Antibody variants against a thermonuclease family protein

Target, a thermonuclease family protein from Gammaproteobacteria: MPVFSVTSIIDGDTFAVSPEWKWNGETGTRVRPAGYNAPDLHTAKEQKVKDALSKLINGQQVELRAAYKVDRGRLVCDVFVGSRNLAEFFPEY

Starting antibody Fv, with VH and VL each numbered sequentially: VH: EVQLVESGAEVKKPGSSVKVSCKASGDSDNVYLDSWVRQAPGQGLEWMGGILPIFDTANYAQKFQGRVTITADESTSTAYMELSSLRSEDTAVYYCARSFLGQGPPASNGLFLAVWGQGTTVTVSS VL: QSALTQPASVSGSLGQSVTISCTGSSSDVERLLGVSWYQQHPGKAPNLMIYDSKRASGVSNRFSGSKSGNTASLTISGLQAEDEADYYCSSDLFRFTMVFGGGTKLTVL

In silico complex, binder last:
Amino acid sequence: MPVFSVTSIIDGDTFAVSPEWKWNGETGTRVRPAGYNAPDLHTAKEQKVKDALSKLINGQQVELRAAYKVDRGRLVCDVFVGSRNLAEFFPEY
Amino acid sequence: EVQLVESGAEVKKPGSSVKVSCKASGDSDNVYLDSWVRQAPGQGLEWMGGILPIFDTANYAQKFQGRVTITADESTSTAYMELSSLRSEDTAVYYCARSFLGQGPPASNGLFLAVWGQGTTVTVSS
Amino acid sequence: QSALTQPASVSGSLGQSVTISCTGSSSDVERLLGVSWYQQHPGKAPNLMIYDSKRASGVSNRFSGSKSGNTASLTISGLQAEDEADYYCSSDLFRFTMVFGGGTKLTVL
């Protein structure tokens, strides 16, 4: 399973990795974890979620599993931190 | 260092509900999950459920699904467990306990109950 | 709710070693990540001893944890009187849920 280093947190549902991911002939650095939605941008709740995401994964390695699509330059995939799917942290809806 | 202090002992009648609180003090930069664990007299530990307050995400053991509600109030650093439709078998000590997630000790990618409250005795009798 | 099996009791003499087992079903073994061990003295809250095979802060190096196949083990060497307690294993499940084993009473002879 490919392992990537998280280089920055862009917002509550988007982060950047190194090296670039490659999937279905596309490449990029941005990842959108599948399985959850972040609060609207520019809200206090979104910033709180972004800060928590940073504490969980920034500067760590993640596994990018089960890629589904590329959406606006972001790889939409399952993201694992160790044995846990990152989506487990967020409410289901 | 984080400490957890629970609300006082409760005596309840069958069919009623109980709500136990767990107030945290001390600082940690980790993402945390607060669990509720009960222990009937002479019996083992049972995990009931837990909550990630930052994401308002609660999950429950199948045995307690539908009877337990776990909530948190970050402004007061307090978690709550409410158990409804009480029966005599619910007589137990109820513990809150905290796991630290993410980076650094005791943080981990697993549910490790690093800090425990003192326990709240709930007695259900007719 | 226990999908984890522990022996009801184990015993050992002062200075000896004992091992307490914690065995899951086949499906639970593949999800036995984040195994932890707790010590509980009578009348007290449980205390984390081992997490993910690491010793919790302040825990003696006489305590060690390991996992092989569908079985996790807690080994206590150089048994002391104060080691007499109940010991529980736990394993993580999906969606930040977990389960405890049934507990093991350790008697120090």

Every binding outcome here is judged from the interface of a predicted structure, so neither structures nor outcomes are measured.

1. Q: With the starting design as the template, what does VH Q103K + VL F94S + VL R95K do? A: Predicted binding is about the same. VH K103 packs against target K55 and Q60 but loses the glutamine's hydrogen bond to the N58 backbone. VL K95 gives up arginine's salt bridge to target E92 and only grazes E88, while VL S94 loses a faint contact. These interactions appear dispensable here.

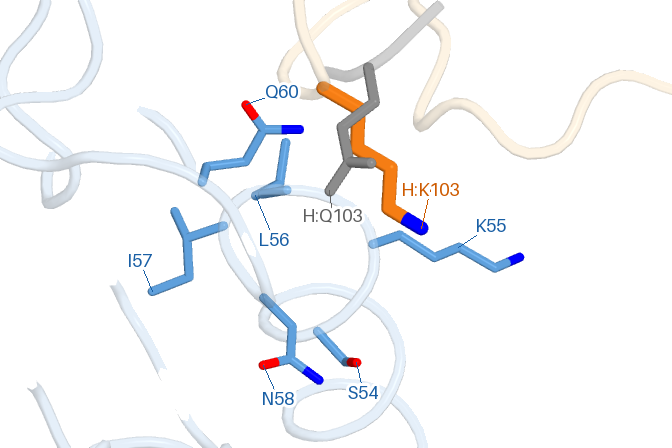
VH Q103K near target K55, N58 and Q60, with the old side chain gray, the new one orange and target residues blue. In every panel, a dashed line is a polar contact in that particular model; only those that persist from model to model count as bonds in the text.

2. Q: How does VH L52Y + VH L101I + VL L33I fare? A: The mutant is predicted to bind worse. In the template, both VH leucines lie against target F89, and VL L33 meets target S83. The mutant cannot be placed reliably, so a poorer fit around F89 is only a possibility.

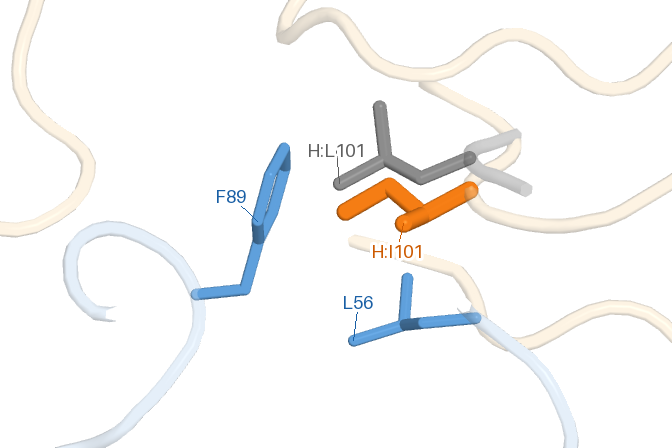
VH L101I beside target L56 and F89.

3. Q: What about VH I54Y + VL R95K + VL F96Y? A: These edits are predicted to destabilize the complex, and no dependable pose emerges. VH I54 normally rests on target helix residues K48 and A52, and VL F96 on target R84, E88 and F89. Since mutant 1 tolerates VL R95K, suspicion falls on the bulkier, more polar tyrosines.

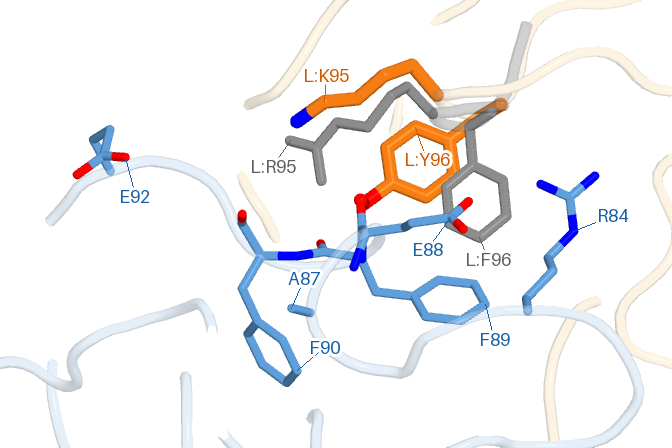
VL F96Y + VL R95K with target R84, E88, F89 and E92.

4. Q: What follows from VH Q103N + VH F112Y + VL L33R? A: Predicted binding is essentially unchanged, and the template stays. VH N103 adds hydrogen bonds to target K55 and Q60, while VH 112 makes no lasting contact either way. VL R33 keeps leucine's packing on target S83 and gains a salt bridge to E88, but sits near the positive R84. That repulsion may offset the new bonds.

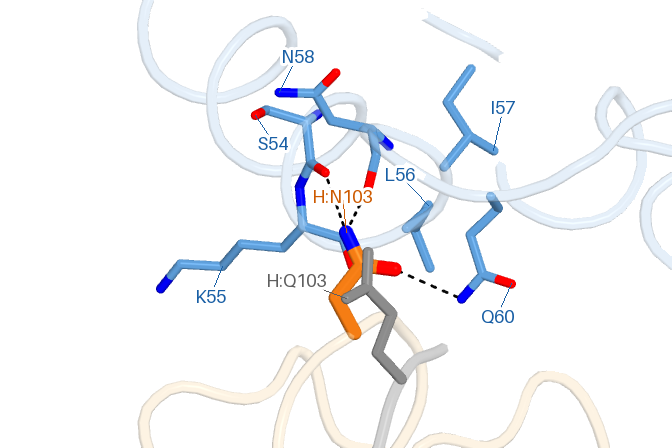
VH Q103N among target K55, N58 and Q60.

5. Q: How does VH L52N + VH T57L + VL R95N compare? A: It is predicted to diminish binding. The edits replace a leucine touching target F89, a threonine bonded to the F89 backbone and an arginine paired with target E92. Each new side chain lacks the chemistry for that job, but without a trustworthy pose the cause stays open.

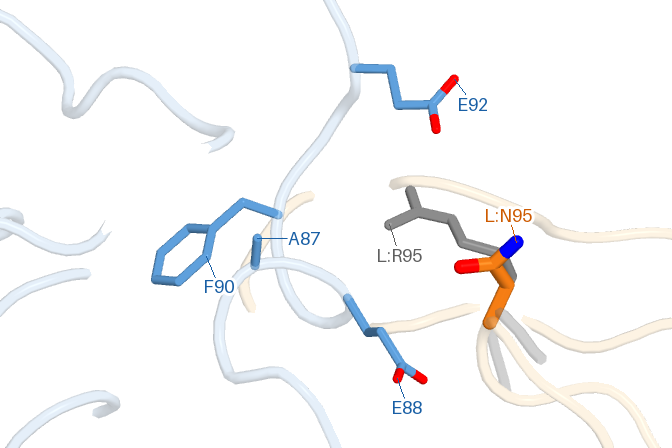
VL R95N, laid onto the template's pose, near target E88 and E92.

6. Q: And VH G102A + VL R95E? A: This mutant is predicted to bind worse, and its placement is uncertain. Glutamate at VL 95 would face the acidic target residues E88 and E92, making repulsion plausible. VH G102 skims target K55, L56 and Q60, where an added methyl could also interfere.

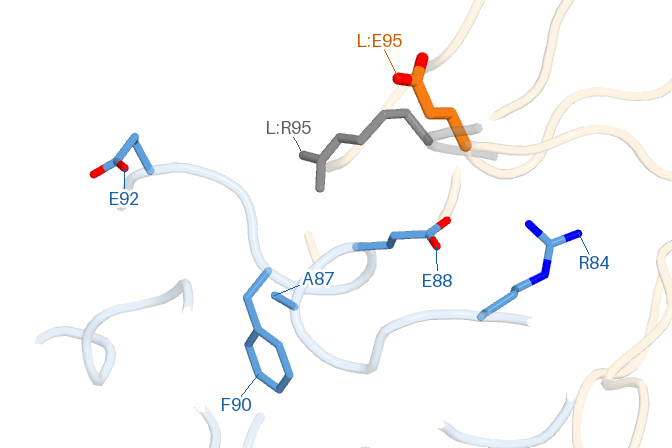
VL R95E with target R84, E88 and E92.

7. Q: What happens with VH D29T + VH I54L + VL R95K? A: The mutant is predicted to bind better and becomes the template. VH T29 loses a backbone hydrogen bond to target K55, VH L54 keeps target A52 but leaves K48, and VL K95 drops the salt bridge to target E92. Elsewhere, VH N109 gains a hydrogen bond to the target V81 backbone. These changes, mostly losses, do not readily explain the improvement.

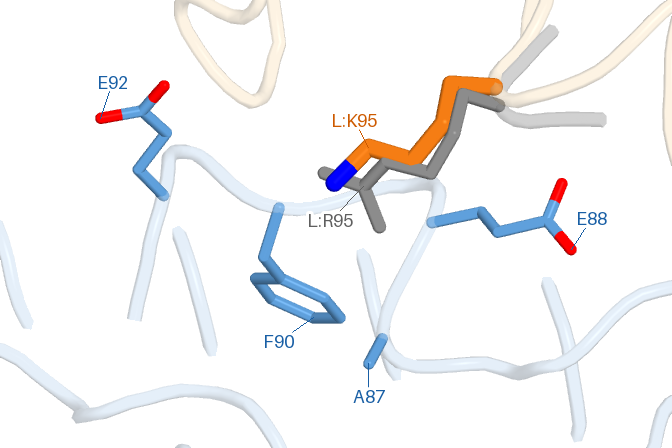
VL R95K beside target E88 and E92.

8. Q: What is the effect of VH V31Y + VH F55T? A: The pair is predicted to destabilize the complex greatly, leaving no credible pose. In the template, VH V31 sits against target K55 and L56, and VH F55 spans target A52, F89 and F90. Threonine is probably too small and polar for that hydrophobic patch, and tyrosine may crowd the valine's site.

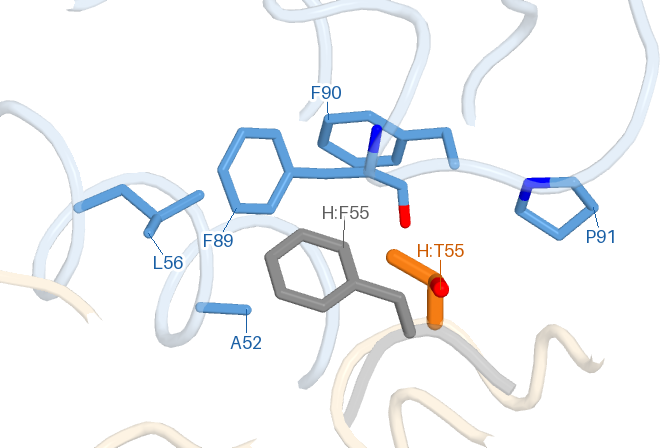
VH F55T, laid onto the template's pose, with target A52, F89 and F90.

9. Q: Where does VH L54I + VL E30G + VL K95P land? A: It is predicted to bind worse. VH I54 regains target K48, and VL 30 makes no stable contact before or after. VL P95 brushes target E88 as lysine does, but its neighbor VL F96 loses its packing against target R84 and E88. Proline may distort this CDR-L3 loop.

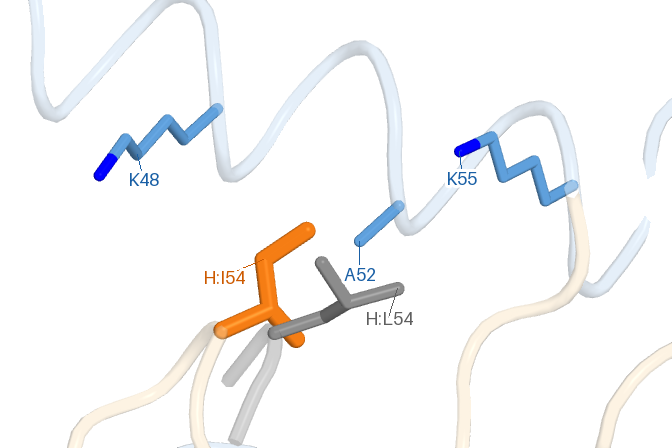
VH L54I by target K48, A52 and K55.

10. Q: What comes of VH L52V + VH G110S? A: The edits are predicted to diminish binding sharply. Valine shortens a side chain that reaches target F89, while serine adds one where glycine just grazes target R84. Lost packing or a strained CDR-H3 could be responsible, but the pose is too uncertain to tell.

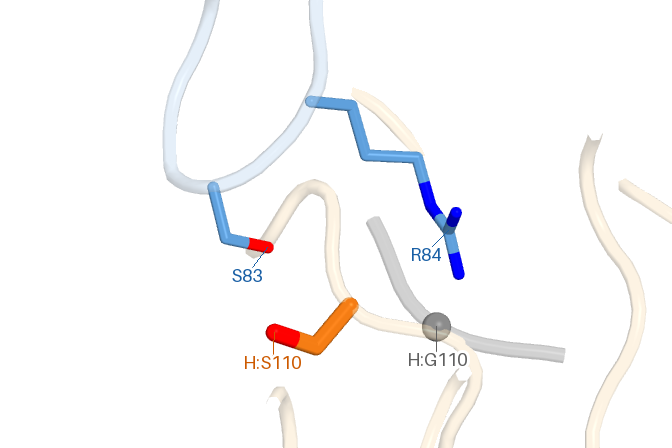
VH G110S near target S83 and R84.

11. Q: How does VH Q103N + VL F96Q do? A: It is predicted to bind far worse, with no reliable pose. VH Q103 lies against target Q60, and mutant 4 tolerates asparagine there. The likelier cause is thus VL F96Q, which replaces a ring packed against target R84, E88 and F89 with a polar amide.

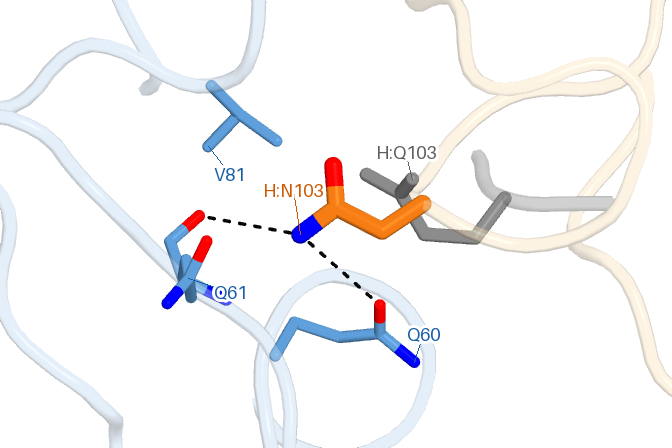
VH Q103N with target Q60, Q61 and V81.

12. Q: What about VH L52S + VH P53D? A: This pair is predicted to destabilize the complex severely. In the template, VH L52 touches target F89, and the VH P53 backbone hydrogen-bonds to target K48. The mutant has no convincing placement, but losing both a hydrophobic side chain and proline's rigidity could unsettle CDR-H2.

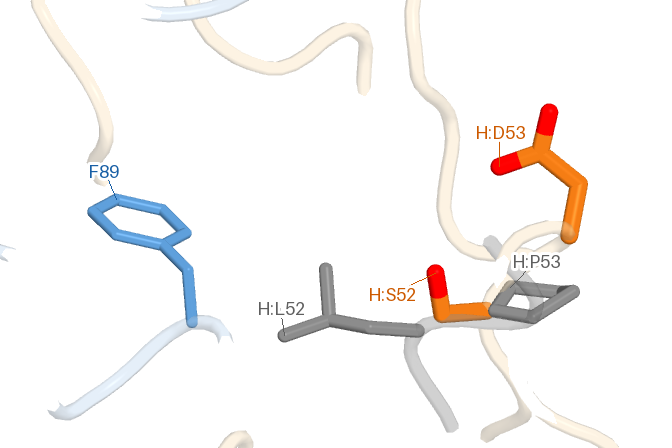
VH P53D + VH L52S beside target F89.

13. Q: What does VH L54I + VH F55L + VH N109G do? A: It is predicted to diminish binding. VH I54 keeps target A52 and adds K55. VH L55 meets target V49, A52 and F90 but no longer reaches F89. VH G109 retains the backbone hydrogen bond to target R84, yet loses asparagine's packing and its bond to target V81. Either smaller side chain could account for the decline.

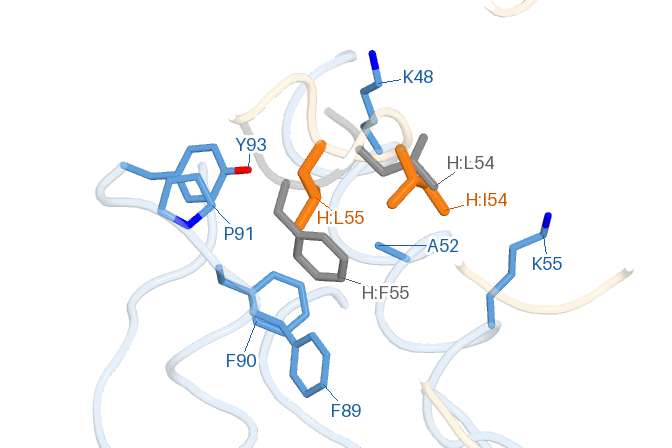
VH F55L + VH L54I with target A52, K55, F89 and F90.

14. Q: How does VH L54I + VH L101F compare? A: It is predicted to boost binding, and both edits enter the template. VH I54 shifts from target A52 to K48, adding a backbone hydrogen bond, and VH F55 spreads onto target K48, V49 and P91, though some other contacts lapse. VH F101 meets target F89 as leucine does. Because VH L54I also appears in mutants 9 and 13, ring-on-ring packing is a tempting explanation, but no mutant isolates it.

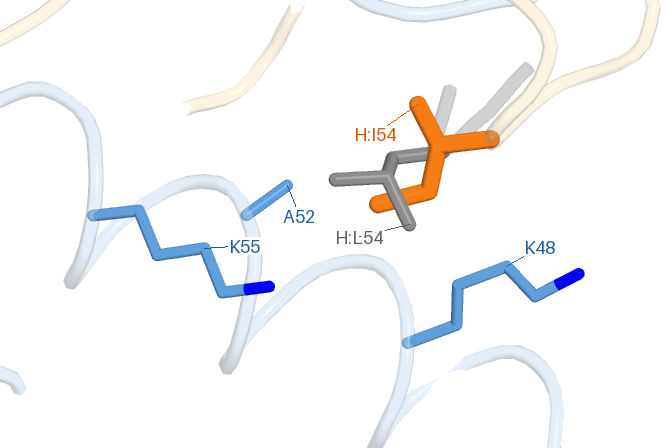
VH L54I alongside target K48, A52 and K55.

15. Q: What follows from VH Q103K + VL F94S + VL F96L? A: The edits are predicted to stabilize the complex, and this mutant becomes the template. VH K103 stays against target Q60 without glutamine's hydrogen bond, and VL S94 lightly touches target E88. VL L96 holds target R84 and F89 but releases E88, which now bonds to the VL K95 backbone. VH L52 also regains target F89. Since the first two edits appear in the neutral mutant 1, the smaller leucine may be letting the loop settle, although the templates differ.

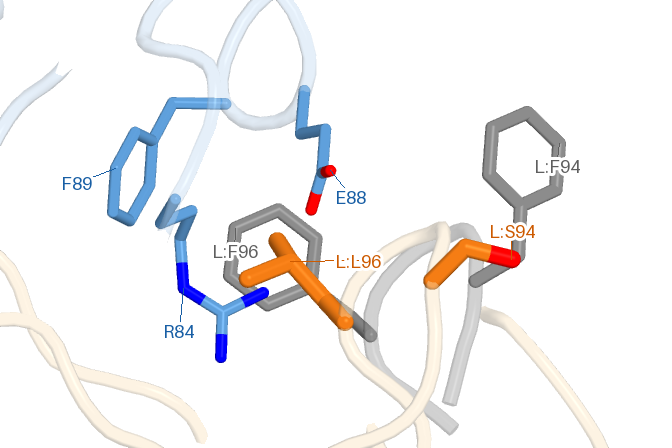
VL F96L + VL F94S with target R84, E88 and F89.

16. Q: What happens with VH T29D + VH L33V + VL L96P? A: The mutant is predicted to bind worse, so the template stays. VH D29 turns a faint contact with target K55 into a salt bridge, and VH 33 has no persistent contact either way. VL P96 only skims target R84 and E88, and losing leucine's packing on R84 and F89 probably outweighs the new charge pair.

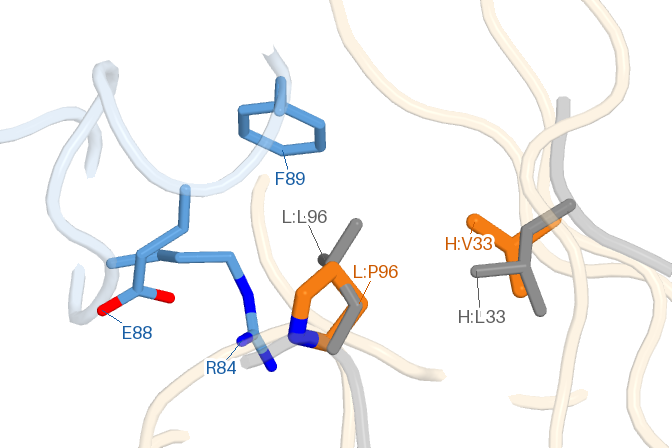
VL L96P + VH L33V shown with target R84, E88 and F89.

The best design overall is mutant 15: VH: EVQLVESGAEVKKPGSSVKVSCKASGDSTNVYLDSWVRQAPGQGLEWMGGILPIFDTANYAQKFQGRVTITADESTSTAYMELSSLRSEDTAVYYCARSFFGKGPPASNGLFLAVWGQGTTVTVSS VL: QSALTQPASVSGSLGQSVTISCTGSSSDVERLLGVSWYQQHPGKAPNLMIYDSKRASGVSNRFSGSKSGNTASLTISGLQAEDEADYYCSSDLSKLTMVFGGGTKLTVL

It carries VH D29T + VH L101F + VH Q103K + VL F94S + VL R95K + VL F96L, with VH 54 back at isoleucine. It is predicted to bind far better than the start, and its modelled interface is moderately confident.

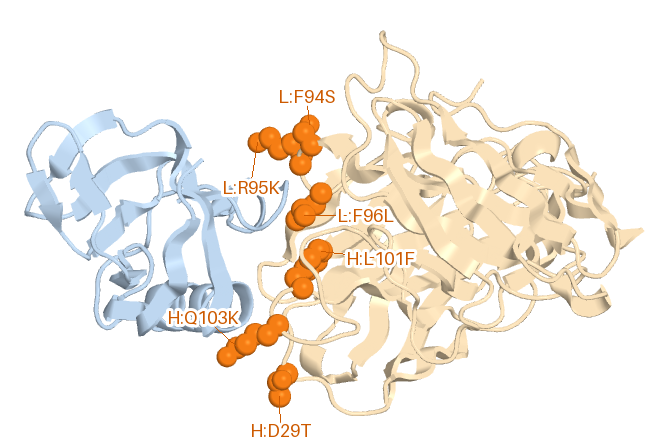
The whole final complex, with the target pale blue, the binder pale orange and side chains that differ from the start as orange spheres.

What does this target want from a binder? The predictions favor hydrophobic cover for target F89, supplied by VH L52, VH F55, VH F101 and VL L96. VH V31, I54 and F55 extend that cover along the target helix around A52. At the polar edge, they favor keeping VH N109 against target V81 and R84, an acidic VL D92 paired with target R84, and lysine or arginine at VL 95 near target E88. VH 103, beside target Q60, appears to accept several polar side chains.

Because the edits come in groups, the warnings are inferences. The predictions disfavor mutants that replace VH L52, shrink VH F55, put a polar group or proline at VL 96, or remove the positive charge at VL 95. Extra hydrogen bonds and salt bridges at the rim do not reliably improve predicted binding, so preserving the hydrophobic center comes first.